Nanobody variants against an Arthrobacter metalloprotease

The site on this Arthrobacter metalloprotease posed a mixed chemical problem. A strand with exposed backbone groups lay beside nonpolar side chains, charged residues and a glycine-rich loop, so a binder had to cover greasy surface without stranding polar groups away from water.

Target sequence, possibly one domain of the protein: MKLIIFRGGGFAGMVARTELDAKSLPRDDAKTFASEIARANLRDEPPPVPEKSWPDAQHYELCLEESGPTLNVRYSEESLPEDVRLLMAWVDGRPERVESIGP

Starting nanobody (VHH), the first lead: EVQLVESGGGLVQPGGSLRLSCAASGFTFSNSLLSWVRQAPGKGLEWVATISNDGSFKDYVDSVKGRFTISRDNAKKSLYLQMNSLRAEDTAVYYCAKFSVPTGRIESRGQGTLVTVSS

Folding the sequences together gives this model.
Amino acid sequence: MKLIIFRGGGFAGMVARTELDAKSLPRDDAKTFASEIARANLRDEPPPVPEKSWPDAQHYELCLEESGPTLNVRYSEESLPEDVRLLMAWVDGRPERVESIGP
Amino acid sequence: EVQLVESGGGLVQPGGSLRLSCAASGFTFSNSLLSWVRQAPGKGLEWVATISNDGSFKDYVDSVKGRFTISRDNAKKSLYLQMNSLRAEDTAVYYCAKFSVPTGRIESRGQGTLVTVSS
């Protein structure tokens, strides 16, 4: 199980990327990670994201890689569910995460 | 207090090479996303290259791909930019920058080091 978070709307239109792999986590933290992902309910269809985004508006794409098909969901700042925000905050607190930023 | 100190800039002819260094202190270096950005005379800041916090991922602006290499040494708390095949358009002040991932903004940068590529 691997989660990849893309955050747009940053400096010069760049996209920030955060990756967390459950294999990098202690067993109990990997269980918490799975619980946070389940609570975020990424399999529901999100509200439509406008075709044109504000250049400075934050938008999000989450890619969940499991043993099955990769799940991709996109959110605007306005459509970001609270449980998805909490999942991202939990991941942002992990030292095992890999972060980058680029176009 | 976060400090980033760039060095290694200078005057070089087109086709030449330079290696920039950034010494970092006041934060957990091994856990930080670091980048090189530059500012040409009379222009805004341009992103040049990023290296992931663990060094596993690197990316570059298209105009420097194949010529520039970003690297880091977490034990020495240092960031590097190897610049080869330099062109006049690479003339700029180069900054070592620490980005905030949740906001995508530059959190900190140093004073910069000037690179001049001129005949």

All structures and outcomes here were computed by modelling the complex, and none was confirmed by experiment. Numbering is sequential along each chain and follows no antibody scheme.

In the starting model, the binder's CDR1 and CDR2 met the target from Arg97 to Ile101, while its framework Trp47 rested on target Met14 and Pro103. CDR3 reached target Arg7, Phe11, Met14, Glu99 and Ile101. Every change was made in the binder.

1. The first variant changed Ser52 to Arg in CDR2, where the serine grazed target Val98, Glu99 and Ser100. The change was predicted to weaken binding. The variant could not be placed reliably, but a long, charged side chain may have lacked room so near the strand.

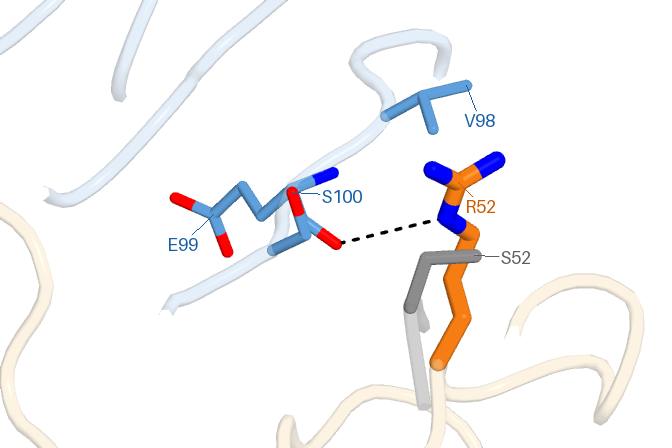
Binder Ser52 to Arg beside target Val98, Glu99 and Ser100, with the old side chain gray, the new one orange and target residues blue. These views use one predicted model apiece and draw its polar contacts as dashes; the discussion ignores those that don't recur across predictions.

2. Asn53 to Tyr replaced a CDR2 residue that hydrogen-bonded to the backbone of target Arg97 and Glu99 and lay against Val98. The calculation disfavored it and gave no dependable geometry. A phenol ring probably could not reproduce the short amide's bonds to the target backbone.

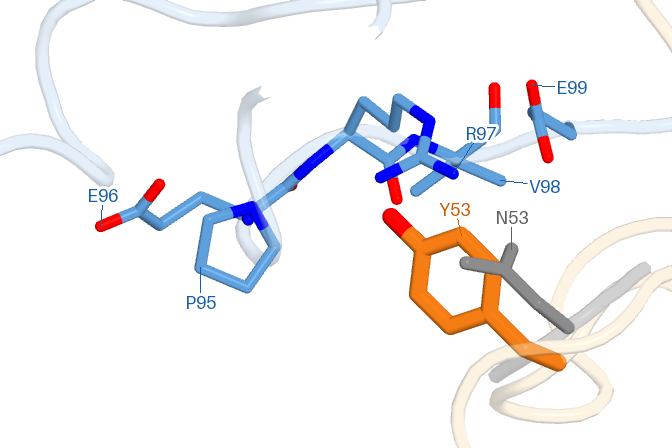
Asn53 to Tyr, overlaid on the lead's pose, with target Pro95 through Glu99.

3. Asp59 to Phe in CDR2 came with Gly104 to Phe in CDR3. The aspartate had brushed target Gly102 and Pro103, and the glycine had shared a main-chain hydrogen bond with target Phe11. The pair was expected to reduce affinity. The binding mode was uncertain, and either ring might have crowded the interface.

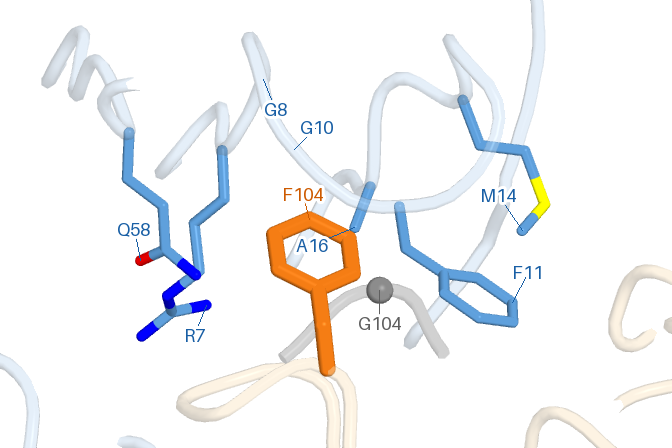
Gly104 to Phe among target Arg7, Gly10, Phe11 and Met14.

4. Asp54 to Asn removed a charge from a CDR2 residue resting on target Val98. The modelled interface improved, and this variant became the current lead. Asparagine kept the same contact, so the contacts did not explain the gain, though a neutral amide may be easier to hold against a nonpolar side chain.

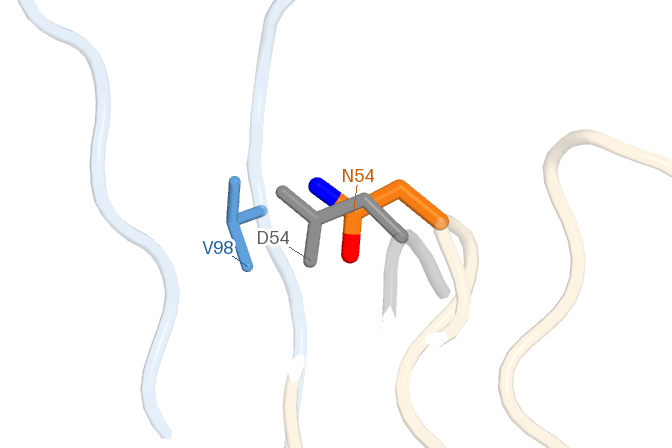
Asp54 to Asn next to target Val98.

5. In CDR3, Thr103 to Pro was paired with Ile106 to Gly. The threonine had lightly touched target Gly10 and Gln58, while the isoleucine leaned on target Phe11. Predicted binding weakened sharply, with no trustworthy placement. Proline restricts the backbone and glycine offers no side chain, so altered loop shape, lost packing or both could have been responsible.

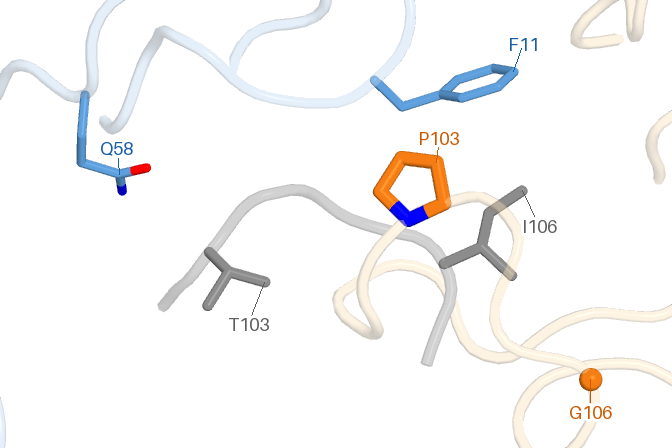
Thr103 to Pro and Ile106 to Gly, overlaid on the lead's pose, with target Phe11 and Gln58.

6. Thr50 to Ser trimmed a methyl group from a CDR2 residue lying against target Ile101. Predicted affinity was essentially unchanged, and the lead kept threonine. Serine still touched that isoleucine and hydrogen-bonded to its backbone, while binder Asn53 and Phe99 gained packing with target Glu99 and Met14, respectively. The methyl group seemed dispensable.

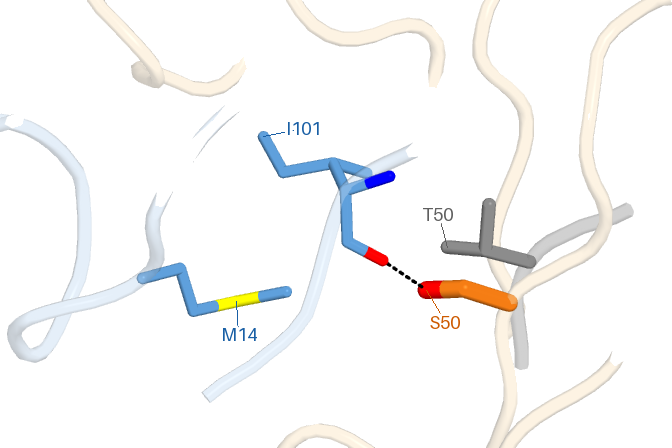
Thr50 to Ser with target Met14 and Ile101.

7. Thr50 to Gln and Ser52 to Ile together altered the residue against target Ile101 and the one skimming target Val98 and Glu99. The modelled interface deteriorated badly, and its geometry was unresolved. Both replacements added bulk where CDR2 approached the strand, which suggested crowding without showing which mattered more.

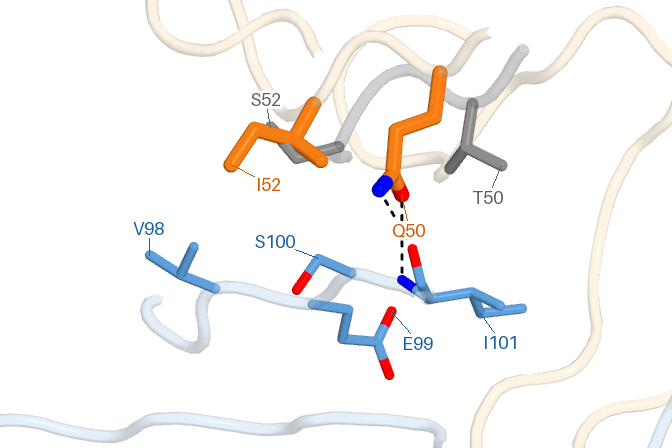
Thr50 to Gln and Ser52 to Ile along target Val98 through Ile101.

8. Ile106 to Tyr put an aromatic ring where CDR3 had an aliphatic contact with target Phe11. It was strongly disfavored by the calculation. No reliable complex emerged, but the longer, flatter, more polar tyrosine may have fitted this spot less well than isoleucine.

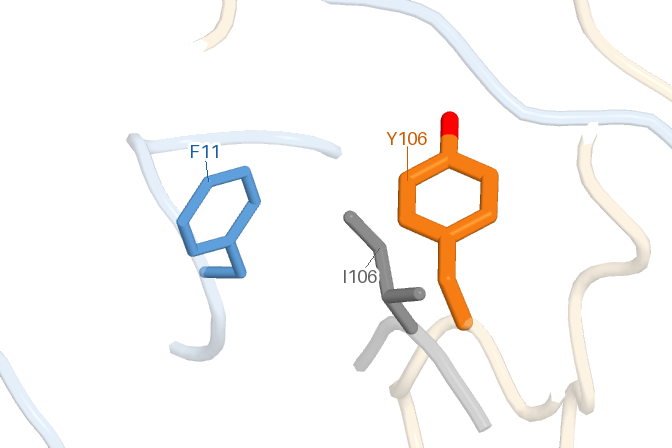
Ile106 to Tyr beside target Phe11.

9. Phe99 to His changed a CDR3 ring that touched both target Phe11 and target Ile101. This was expected to reduce affinity. The new contacts could not be established, though a smaller, polar imidazole would plausibly be a poorer partner for those hydrophobic side chains.

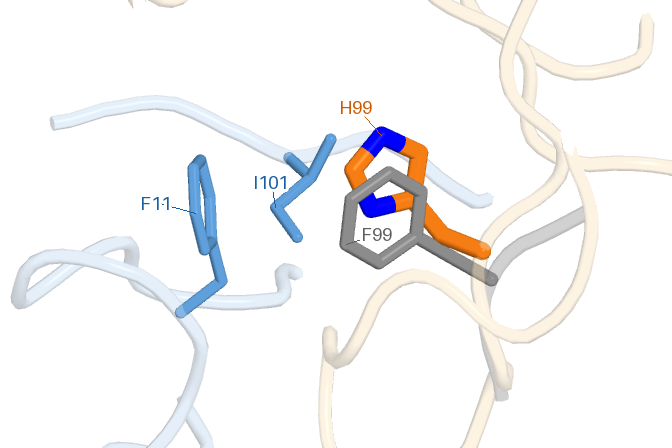
Phe99 to His with target Phe11 and Ile101.

10. Leu33 to Tyr in CDR1 accompanied Asn53 to Lys. The leucine had sat against target Ser100 and Ile101, and the asparagine had bonded to the backbone of target Arg97 and Glu99. Binding was predicted to weaken greatly, and the nanobody's position was left in doubt. Extra bulk at 33 or loss of the amide at 53 could each have contributed.

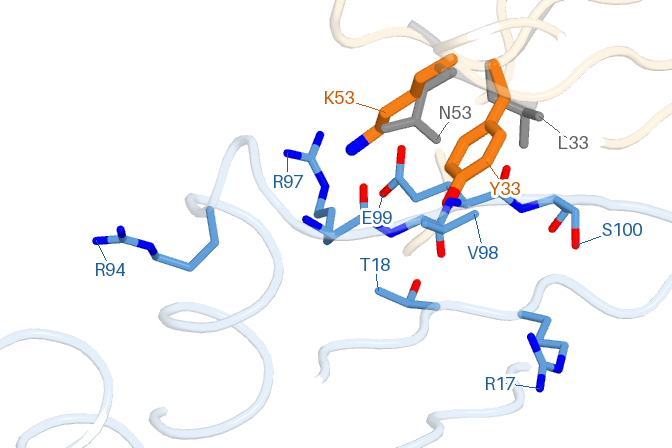
Leu33 to Tyr and Asn53 to Lys, overlaid on the lead's pose, near target Arg97 through Ser100.

11. Ser56 to Leu in CDR2 was combined with Val101 to Asn in CDR3. The serine had only just reached target Val98, whereas the valine nestled against target Arg7 and Glu99. The calculation heavily disfavored the pair and settled on no clear arrangement. Losing the valine's nonpolar packing was a plausible cause, but the leucine could not be excluded.

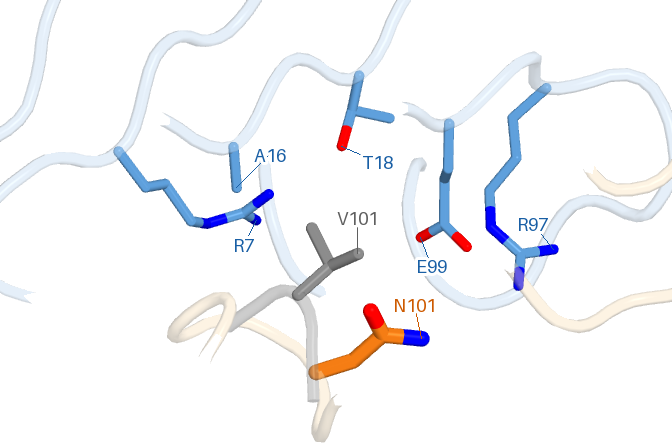
Val101 to Asn, overlaid on the lead's pose, near target Arg7, Ala16 and Glu99.

12. Phe57 to Ile in CDR2 came with Gly104 to Ser. The ring had rested on target Ser100, and the glycine had offered its main-chain bond to target Phe11. The pair was expected to enhance affinity, and both changes entered the current lead. Ile57 now met target Val98, Ser104 kept the main-chain bond and added a hydrogen bond to the backbone of target Arg7, and binder Arg105 reached target Gly10. Either change could have supplied the benefit.

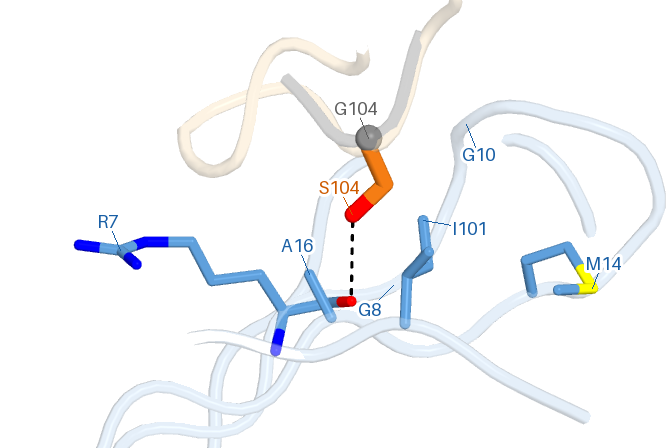
Gly104 to Ser among target Arg7, Gly10, Met14 and Ile101.

13. Pro102 to His altered a CDR3 residue whose backbone hydrogen-bonded to target Gln58. The modelled interface was about as good as before, so proline stayed. Histidine preserved the bond and touched target Asp92. Binder Asn53 gained packing with target Glu99 while binder Val101 lost it with target Arg7, so gains and losses may have cancelled.

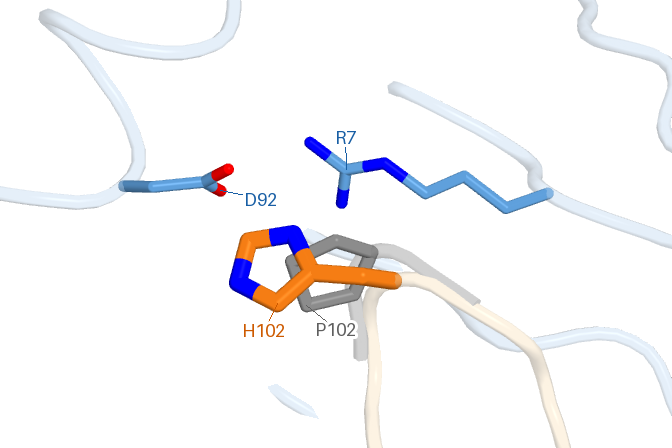
Pro102 to His with target Arg7 and Asp92.

14. Ser104 to Val replaced the side chain bonded to the backbone of target Arg7, at a position also linked by its main chain to target Phe11. The change was predicted to strengthen binding greatly and was carried into the current lead. Valine gave up the hydroxyl's bond, kept the main-chain link and fitted against target Arg7, Met14 and Ile101. Among other shifts, the backbone bond to target Gln58 passed from binder Pro102 to Thr103. Filling a small, largely nonpolar hollow probably outweighed the lost hydrogen bond.

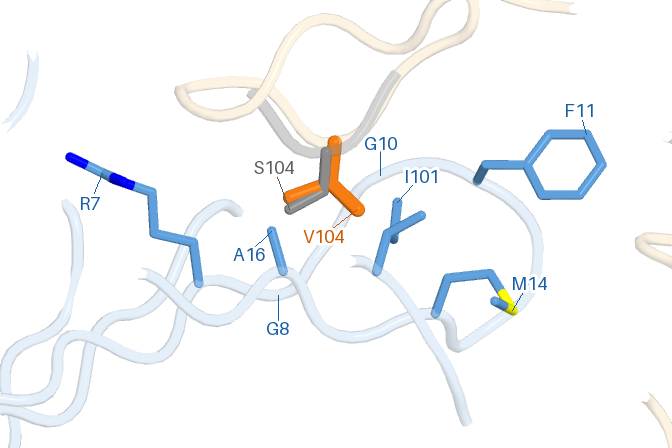
Ser104 to Val among target Arg7, Phe11, Met14 and Ile101.

15. Val104 to Lys put a long, charged side chain where valine met target Arg7, Met14 and Ile101. The modelled interface deteriorated markedly. Lysine retained the bond to target Phe11 and the Arg7 contact, but left Met14 and Ile101 for target Gly8, Gly10 and Gln58, hydrogen-bonding to the last. These contacts apparently could not repay the lost hydrophobic packing, and a positive charge near arginine may have added to the cost.

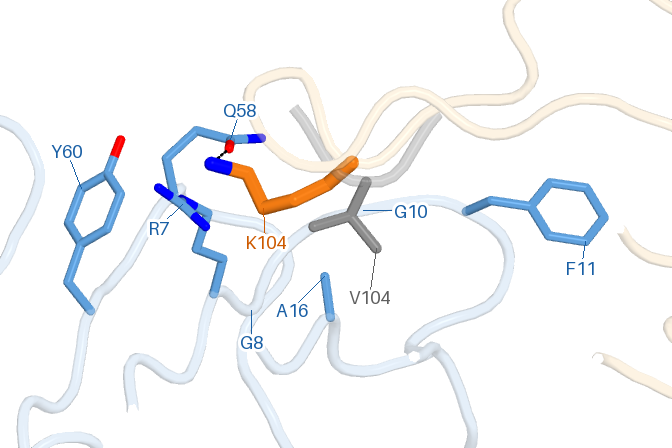
Val104 to Lys with target Arg7, Gly8, Gly10 and Gln58.

16. Val104 to Trp exchanged the same valine, with its nonpolar contacts and main-chain bond, for a large aromatic residue. This was expected to reduce affinity substantially. Tryptophan spread across target residues including Arg7, Phe11, Met14, Val15 and Ala16, yet lost the bond to Phe11 and the contact with target Ile101. Binder Thr103 also lost its bond to target Gln58, suggesting that the ring pushed the loop out of position.

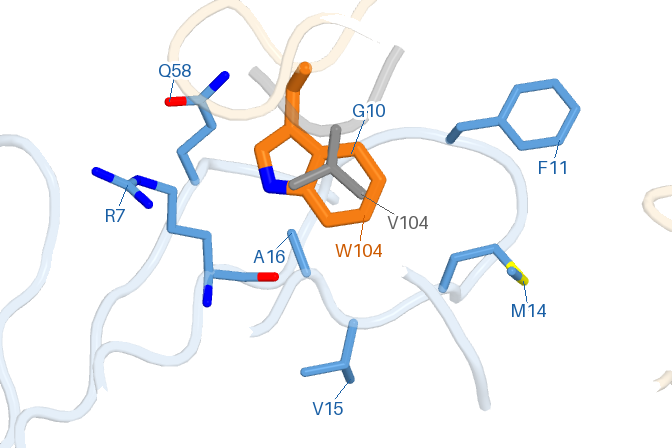
Val104 to Trp with target Arg7, Phe11, Met14, Val15 and Ala16.

17. Ser52 to Ala and Ser56 to Val changed CDR2 residues in glancing contact with the target, the first along Val98 to Ser100 and the second at Val98. The calculation showed no real preference, and the lead kept both serines. Ala52 still skimmed the strand, Val56 made no persistent contact, and binder Asn54 lost touch with target Val98. Neither hydroxyl appeared essential.

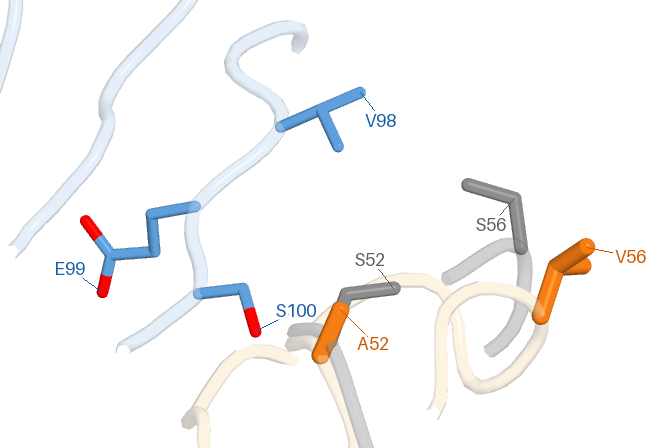
Ser52 to Ala and Ser56 to Val near target Val98, Glu99 and Ser100.

18. Ser52 to Gln lengthened the side chain that brushed target Val98, Glu99 and Ser100. Binding was predicted to be much weaker. Glutamine pressed against Val98 and Ser100, but neighbouring binder Asn53 lost its packing on the strand and its main-chain bond to target Glu99. The added bulk probably wedged CDR2 away, consistent with the other large residues tried here.

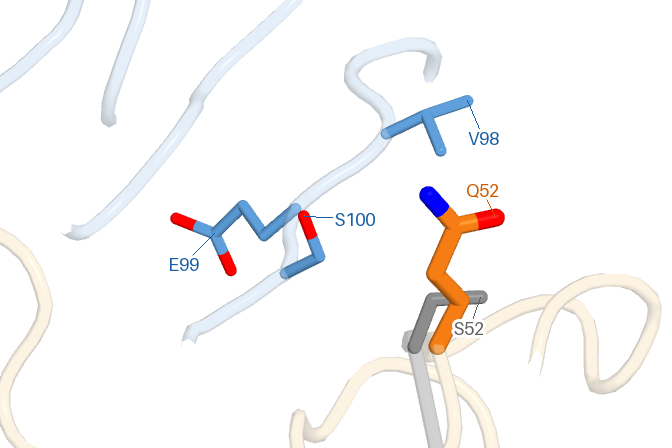
Ser52 to Gln beside target Val98, Glu99 and Ser100.

The best design overall was variant 14, which differed from the start by Asp54 to Asn, Phe57 to Ile and Gly104 to Val. The calculation strongly favored it over the starting nanobody, and its interface was modelled with confidence.

Final sequence: EVQLVESGGGLVQPGGSLRLSCAASGFTFSNSLLSWVRQAPGKGLEWVATISNNGSIKDYVDSVKGRFTISRDNAKKSLYLQMNSLRAEDTAVYYCAKFSVPTVRIESRGQGTLVTVSS

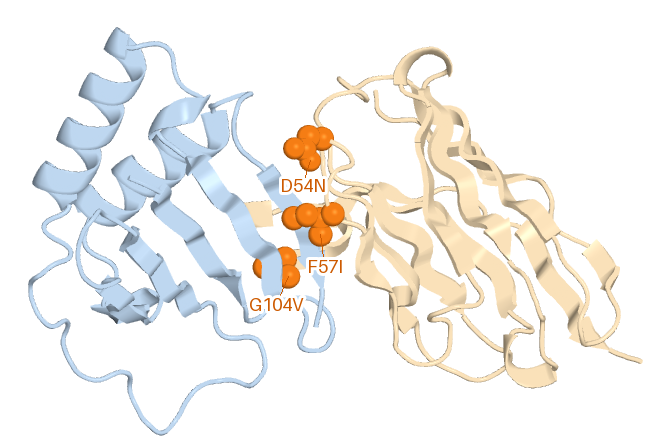
The whole final complex, with the target pale blue, the binder pale orange and the side chains that differ from the start as orange spheres.

Against this target, the predictions favored a binder that lay close along the exposed strand and covered the adjacent nonpolar patch. The clearest preference was at binder position 104, where a compact hydrophobic valine reached target Met14 and Ile101 while keeping its main-chain bond to Phe11. Serine did much less well there, as did lysine and tryptophan despite their longer reach. Around it, the models favored binder Phe99 and Ile106 against target Phe11 over histidine and tyrosine, respectively. Aliphatic residues at binder 33 and 101 also looked worth keeping, although they were changed only in pairs.

Along the strand, the predictions favored binder Asn53 for its bonds to the target backbone, a neutral amide over a carboxylate at 54, and small residues at 50 (threonine or serine) and 52 (serine or alanine). Isoleucine at 57 was compatible, but its own contribution was never isolated. The things to avoid were bulk at 52, polar replacements within the hydrophobic patch, and large side chains that gained contacts at the expense of main-chain hydrogen bonds.